Engineer: The target is bacterial elongation factor Ts: MSLALVKELREKTGAGLLDCQKALGEASGDVDKALRLLRERGLAKAAKKATRTASDGAIGAYIHPGGKIGVLIEVNCETDFVAKTAEFQQLVKDLAMQVAAAAPRYVSREDVPAGELEAEREIYRAQARQSGKPEKIIERIVEGQVERFYKDVCLLEQPFVKQSDRTVAEIVNEAIVRFGVNVAVRRFARFQLGESLERRSDNKEISAGGALGA

The starting minibinder is: SRAALVRRLRSWLEARSDQFDEFQAYKIVVIFLRLVGSNALSDASPAEKLARSKKRFDRMWERNFGGDIPESSKEEAWAFMAELLEEAANQ

Computed backbone of the complex, before any changes:
Amino acid sequence: MSLALVKELREKTGAGLLDCQKALGEASGDVDKALRLLRERGLAKAAKKATRTASDGAIGAYIHPGGKIGVLIEVNCETDFVAKTAEFQQLVKDLAMQVAAAAPRYVSREDVPAGELEAEREIYRAQARQSGKPEKIIERIVEGQVERFYKDVCLLEQPFVKQSDRTVAEIVNEAIVRFGVNVAVRRFARFQLGESLERRSDNKEISAGGALGA
Amino acid sequence: SRAALVRRLRSWLEARSDQFDEFQAYKIVVIFLRLVGSNALSDASPAEKLARSKKRFDRMWERNFGGDIPESSKEEAWAFMAELLEEAANQ
């Protein structure tokens, strides 16, 4: 195993020495393939660290110019030391801005209540049946719409506002790798001036949508 | 690649910050991603895909922006986005 190639991988990714050695071995010494493997594994690495207690962090706030959208967000990490770094504080600000821009309703797809997901499926199914297409095609359409629903309402699956070729999950994953500790968005609140009571009453939220036009 | 097309769209929008604020620019990128995704799932001809994309673009634009962006700015955004959509179809 070439020590020089392993060092190059560490310099380019910030990944641990063992992870770099494994990726390089699996890539048969191909540095570019090893880089892709390490980047793809960042989400898995973040998921492994997600079980760690992370009771520190910061509250971020963002008020959009014009004063019509406001956000509070809680982002946790494992230590007060990490929480106080400029890099962590910038991440918190960026995530607050993300919530303001993209209006997610949940942090991750696991947070979507099963009842709400099923209600969305039935709406999509009813709409797809109006096309007159075969049931097999209708179910494919519904599955695609469910995936779009997740990407619209789940913060972690949204295109990142500052780097829209990346998802928010990828940005958080890179932060976990960089800091070497668990980092998680715990919760957020978004207020938009004039949002209706019908949204809060939860019956037929059709007109209140306001999401990215999904 | 899709990522390269997104970066080109973002650069185009950033050069026009007097026409599109940061949130509007983000929503335009999301519209593009929706159109690319829909076209990737379709066996329609390039001309049919583009025509359907225009109808979907207009609907999503109205939903996101209404009348808040001048029609000339919308037309410019569509012209550039159509170029990117054609490049995506040739991948």

Analyst: All structures and binding outcomes here are computed predictions, not measurements.

Engineer: The first mutant changes binder lysine 27 to threonine and serine 38 to alanine, both in helix 2. Lys27 grazes target Ala101, and Ser38 has no lasting contact. Is it likely to gain or lose affinity?

Analyst: It is predicted to gain, and becomes the baseline. Thr27 still grazes Ala101, and Ala38 brushes target Arg148. The binder shifts: its Phe23 adds target Ile69 and Met97, and its Ala3 meets target Asp165, while its Arg7 loses a salt bridge to Asp165 and its Tyr26 leaves target Gln98 and Ala102. The new seating may explain the gain, but neither substitution is isolated.

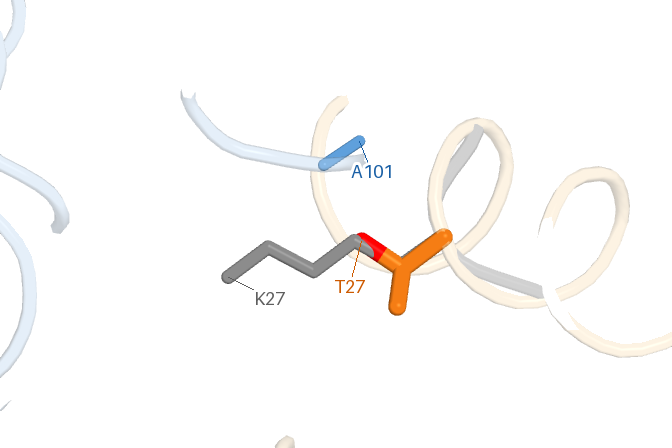
Lysine 27 to threonine beside target Ala101, with the old binder laid onto the new pose, the old side chain gray, the new orange and target residues blue. Only one of the repeated predictions is pictured each time, with dashes for its possible hydrogen bonds; some don't hold up in repeat predictions, and the text doesn't count them.

Engineer: Binder Leu33, in helix 2, rests on target Pro159. After leucine 33 to glutamine, does the binder attach better?

Analyst: Yes, far better in the prediction, so this is the new baseline. Gln33 still rests on Pro159. Binder Arg34 gains a hydrogen bond to the backbone of target Asp152, and binder Leu41 meets target Gln145, though some packing on target Ala101, Val161 and Asp165 is lost. The benefit may come from how the neighbours settle.

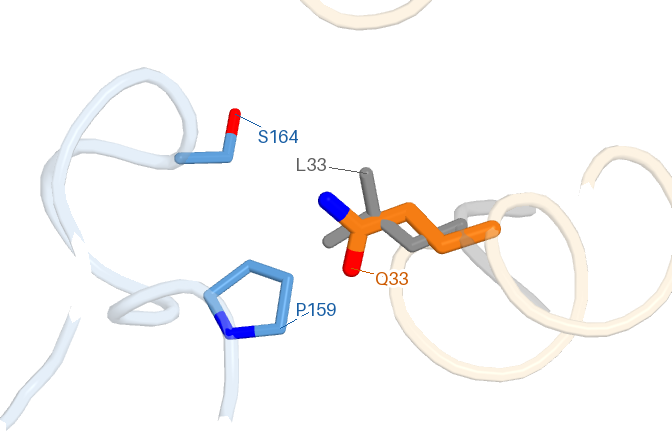
Leucine 33 to glutamine, with target Pro159 and Ser164.

Engineer: In the same helix, binder Tyr26 lies against target Met97, Val161 and Lys162. Does tyrosine 26 to methionine gain or lose affinity?

Analyst: It loses a great deal of predicted affinity. Methionine reaches the same three residues, so the partners alone don't explain it. Perhaps a broad, rigid ring fills this spot better than a flexible chain.

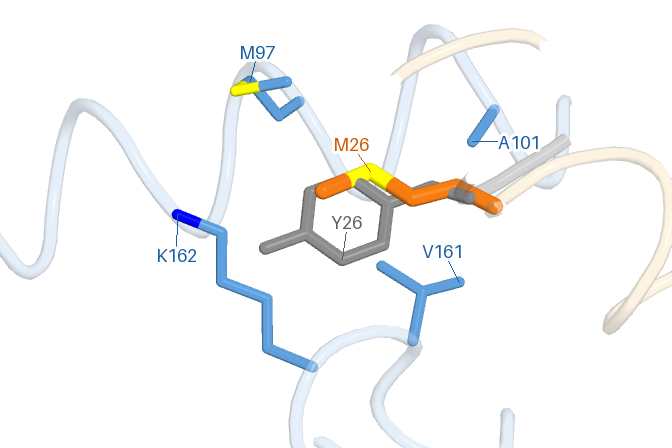
Tyrosine 26 to methionine, with target Met97, Ala101, Val161 and Lys162.

Engineer: Asp21, in a binder loop, just reaches target His64. Would aspartate 21 to leucine bind less well than the baseline?

Analyst: Yes, much less well, as modelled. Leu21 settles against target Pro65 instead. That nonpolar contact seems a poor exchange for a polar group near the histidine.

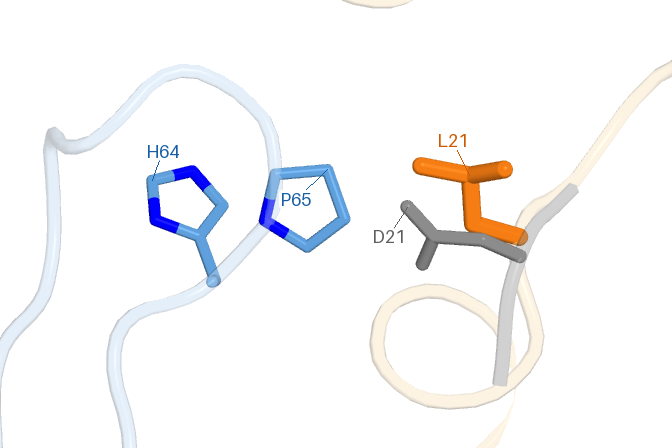
Aspartate 21 to leucine, with target His64 and Pro65.

Engineer: Binder Arg10, in helix 1, hydrogen-bonds to the backbone of target Val161 and Lys162, and binder Arg34 to that of target Ala102 and Asp152. What would you expect from arginine 10 to tyrosine with arginine 34 to leucine?

Analyst: Expect much weaker binding. The mutant has no reliable placement on the target, so its contacts can't be read. Leucine's side chain cannot make Arg34's hydrogen bonds, a plausible cause, but this pair doesn't separate the two substitutions.

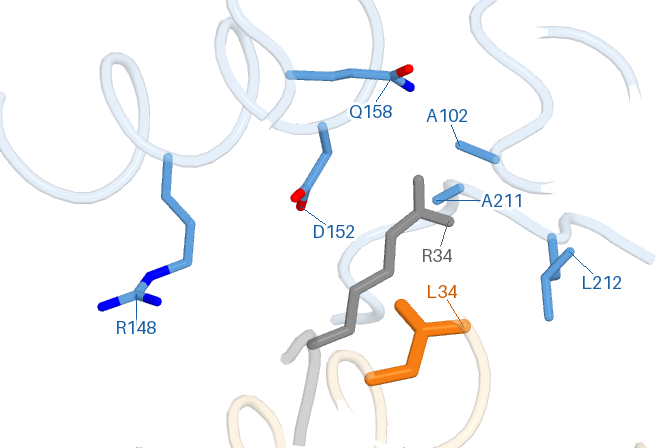
Arginine 34 to leucine, with target Ala102, Arg148, Asp152 and Gln158.

Engineer: Binder Val30, in helix 2, sits on target Ala102, and binder Arg59, in helix 3, on target Glu205. Does valine 30 to tyrosine with arginine 59 to valine reduce affinity?

Analyst: Yes, computed affinity drops sharply, and no dependable complex emerges. Tyrosine may be too bulky for the valine's space, though the loss of Arg59 could contribute.

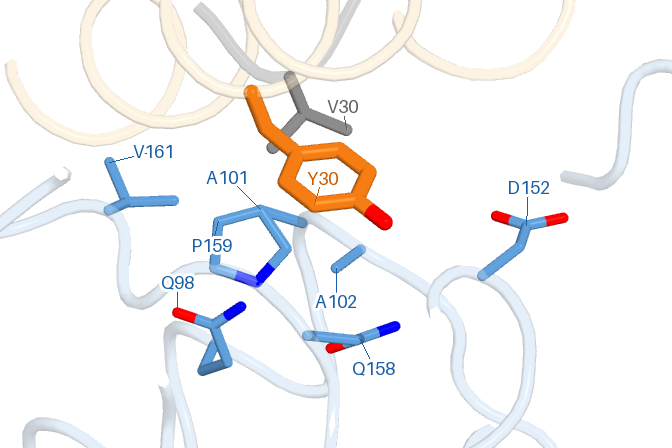
Valine 30 to tyrosine, with target Ala101, Ala102, Pro159 and Val161.

Engineer: Binder Phe23, in helix 2, nestles among target Tyr62, His64, Ile69, Met97, Ala100 and Ala101, while binder Arg34 holds its two backbone partners. Is phenylalanine 23 to methionine with arginine 34 to aspartate likely to gain or lose affinity?

Analyst: It is predicted to lose heavily, with the binder's position left uncertain. Aspartate would put a negative charge near target Asp152, and methionine would reshape the hydrophobic packing. Either could be responsible.

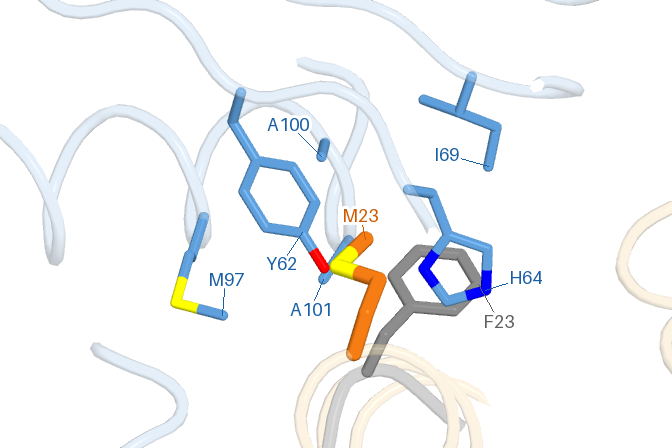
Phenylalanine 23 to methionine, with target Tyr62, His64, Ile69, Met97, Ala100 and Ala101.

Engineer: Binder Ala38 only brushes target Arg148. After alanine 38 to serine, which restores the starting residue, does the binder attach better?

Analyst: No, it is modelled to attach about as before, and the baseline keeps alanine. Serine brushes Arg148 just as lightly. This hints that Thr27 mattered more in the first mutant.

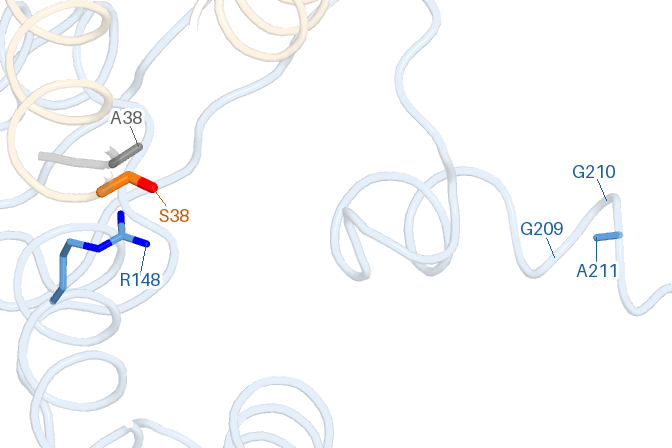
Alanine 38 to serine, with target Arg148, Gly209, Gly210 and Ala211.

Engineer: Binder Glu22, in helix 2, skims target Met97 and Lys162, and binder Arg34 bonds to target Ala102 and Asp152. Does glutamate 22 to glycine with arginine 34 to alanine gain or lose affinity?

Analyst: The predicted loss is large, with no trustworthy binding arrangement. Alanine removes the arginine's hydrogen bonds, and glycine may loosen the helix. All three mutants lacking Arg34 fare badly, which suggests it matters, although each carries a second substitution.

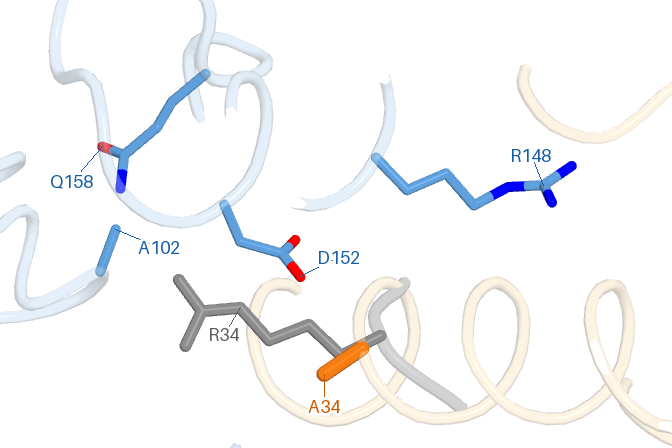
Arginine 34 to alanine, with target Ala102, Arg148, Asp152 and Gln158.

Engineer: Back at binder Ala38, with its faint contact to target Arg148, would alanine 38 to tryptophan bind less well?

Analyst: No, about as well by prediction, so alanine stays. Even this large ring only skims Arg148, so the position probably has room to spare and little to grip.

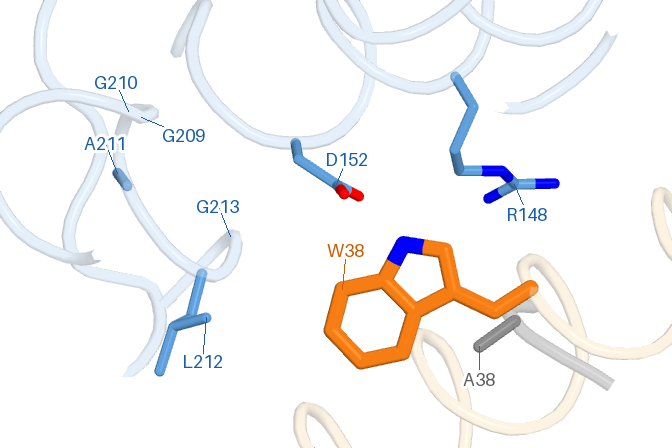
Alanine 38 to tryptophan, with target Arg148, Asp152 and Gly209 through Gly213.

Engineer: Binder Phe23 occupies the patch around target Met97, Ala100 and Ala101. What would you expect from phenylalanine 23 to glutamine alone?

Analyst: Expect far weaker binding. The binder no longer finds a convincing position. That patch is largely nonpolar, and burying an amide there probably costs hydration without replacing the hydrophobic packing.

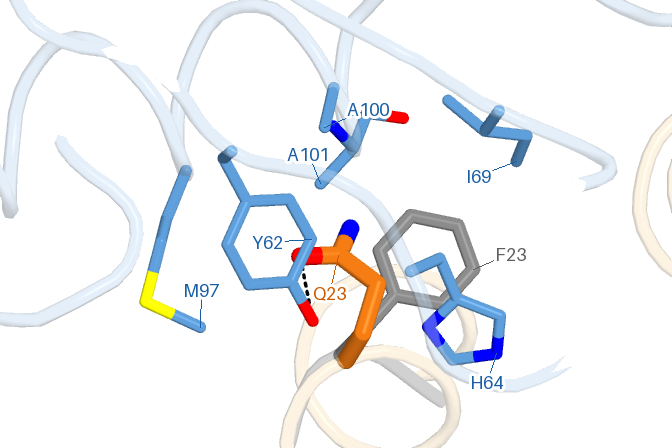
Phenylalanine 23 to glutamine, with target Tyr62, His64, Ile69, Met97, Ala100 and Ala101.

Engineer: Binder Tyr26 covers target Met97, Val161 and Lys162, and Asp68, in a binder loop, forms a salt bridge with target Lys68. Does tyrosine 26 to alanine with aspartate 68 to leucine reduce affinity?

Analyst: Yes, modelled affinity falls steeply. Ala26 keeps only Val161, and Leu68 has no stable partner. Both the lost packing and the lost charge pair may count.

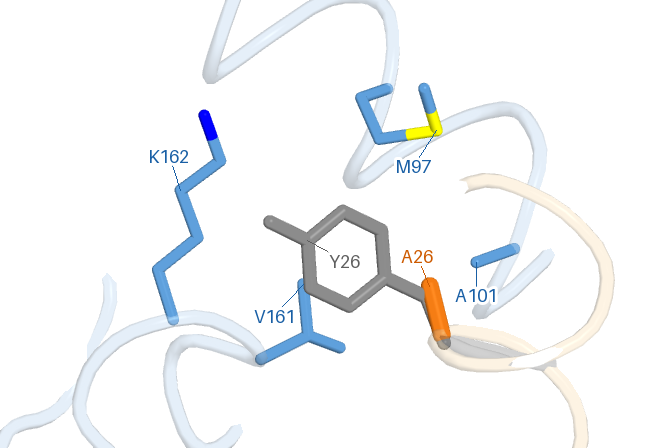
Tyrosine 26 to alanine, with target Met97, Ala101, Val161 and Lys162.

Engineer: Binder Ala3, in helix 1, has no lasting contact in the baseline, and binder Phe23 has its six partners around target Met97. Is alanine 3 to leucine with phenylalanine 23 to leucine likely to gain or lose affinity?

Analyst: A gain is predicted, and both enter the baseline. Leu3 lies against target Ser164 and Asp165. Leu23 gives up target Tyr62 and Ile69 but keeps His64, Met97, Ala100 and Ala101. Binder Thr27 now hydrogen-bonds to the Ala101 backbone and binder Asp68 presses against target Lys68, while binder Arg10 stops leaning on target Lys162. Position 23 apparently needs no aromatic ring, but the credit can't be divided.

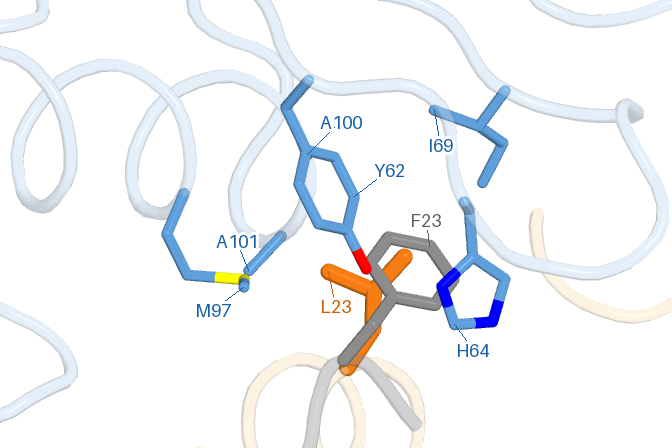
Phenylalanine 23 to leucine, with target Tyr62, His64, Ile69, Met97, Ala100 and Ala101.

Engineer: Binder Arg10 still bonds to the backbone of target Val161, and binder Arg59 now has no regular partner. After arginine 10 to tyrosine and arginine 59 to glutamate, does the binder attach better?

Analyst: No, about as before in the prediction, and neither is kept. Tyr10 also bonds to the Val161 backbone, and Glu59 stays unengaged. Although the baseline differs, this points toward positions 34 and 30 in the earlier pairs that changed these arginines.

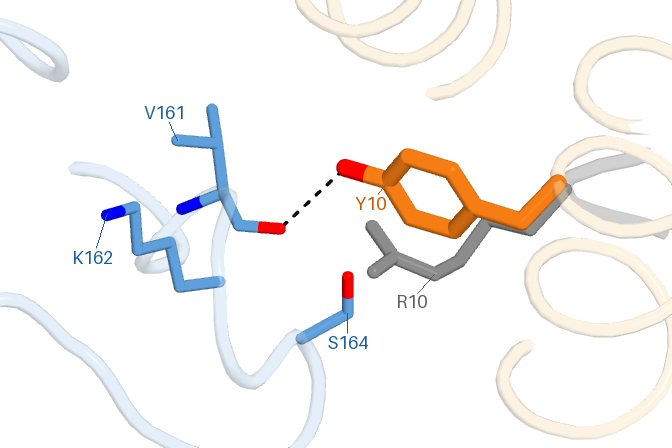
Arginine 10 to tyrosine, with target Val161, Lys162 and Ser164.

Engineer: Binder Val29, in helix 2, grazes target Ser164, and the binder's own Ile69, in a loop, makes no consistent contact. Does valine 29 to isoleucine with isoleucine 69 to leucine gain or lose affinity?

Analyst: Neither; computed affinity holds, and the baseline stands. Ile29 still grazes Ser164, and Leu69 remains uninvolved. Binder Arg10 gains a hydrogen bond to Ser164 and binder Glu22 settles on target Met97, while binder Thr27 loses its backbone bond. These small changes may cancel.

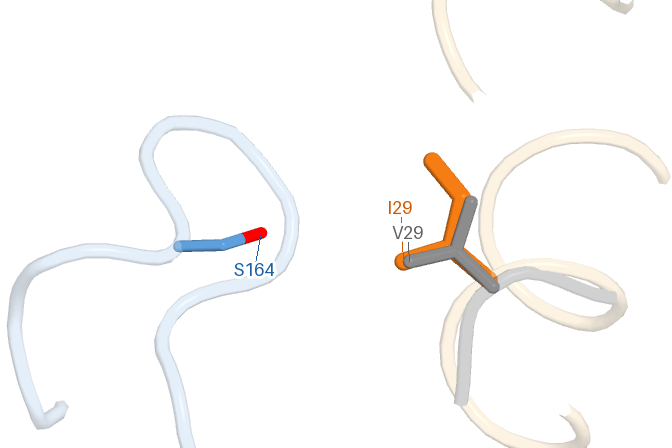
Valine 29 to isoleucine, with target Ser164.

Engineer: Binder Asp21 now hydrogen-bonds to target His64, and binder Leu41, in helix 2, lies along target Gly144, Gln145 and Arg148. Would aspartate 21 to asparagine with leucine 41 to proline bind less well?

Analyst: Yes, far less well, as predicted. Asn21 keeps the His64 bond, but Pro41 loses the leucine's contacts. Binder Asp43 also loses its salt bridge to target Lys133, and binder Arg63 comes near the like-charged target Arg199. Proline distorting the helix is a plausible cause, though it isn't isolated.

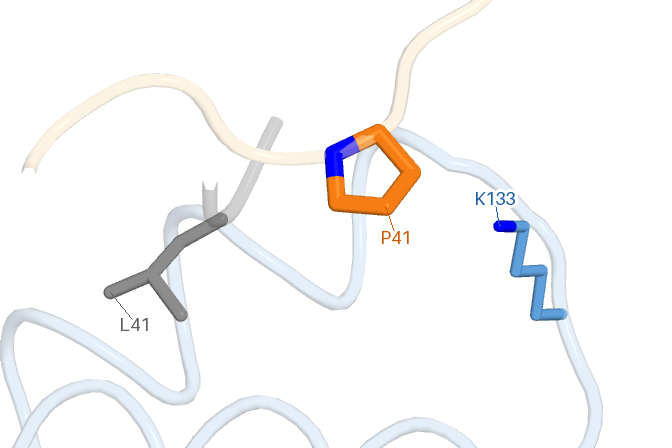
Leucine 41 to proline, with target Lys133 and the old binder laid onto the new pose.

Engineer: Which design ranks best overall?

Analyst: The one combining alanine 3 to leucine, phenylalanine 23 to leucine, lysine 27 to threonine, leucine 33 to glutamine and serine 38 to alanine. It is predicted to bind far better than the start, with a confidently modelled interface.

Its sequence is: SRLALVRRLRSWLEARSDQFDELQAYTIVVIFQRLVGANALSDASPAEKLARSKKRFDRMWERNFGGDIPESSKEEAWAFMAELLEEAANQ

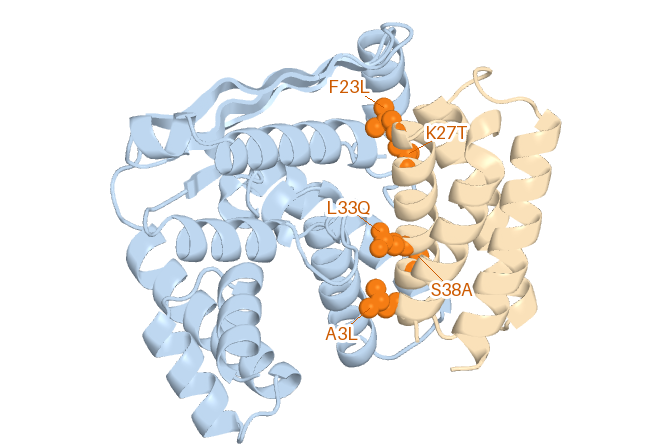
The final complex, with the target pale blue, the binder pale orange and side chains that differ from the start as orange spheres.

Engineer: What does this target want from a binder?

Analyst: The predictions favor an interface carried by binder helix 2. Position 23 suits a hydrophobic side chain against target Met97, Ala100 and Ala101, and position 26 a tyrosine across target Met97, Val161 and Lys162. At 33, beside target Pro159, glutamine is strongly preferred to leucine. Paired substitutions give less direct support for threonine at 27, a compact residue at 30, arginine at 34 to engage target Ala102 and Asp152, and leucine at 41.

Around that helix, they favor keeping binder Asp21 beside target His64. Leucine at binder position 3 may help, as may the salt bridges from binder Asp43 and Asp68 to target Lys133 and Lys68. Binder positions 10, 29, 38, 59 and 69 tolerate some change. The predictions argue against a polar residue at 23, losing the ring at 26 and leucine at 21, and more tentatively against bulk at 30, replacing Arg34 and proline at 41.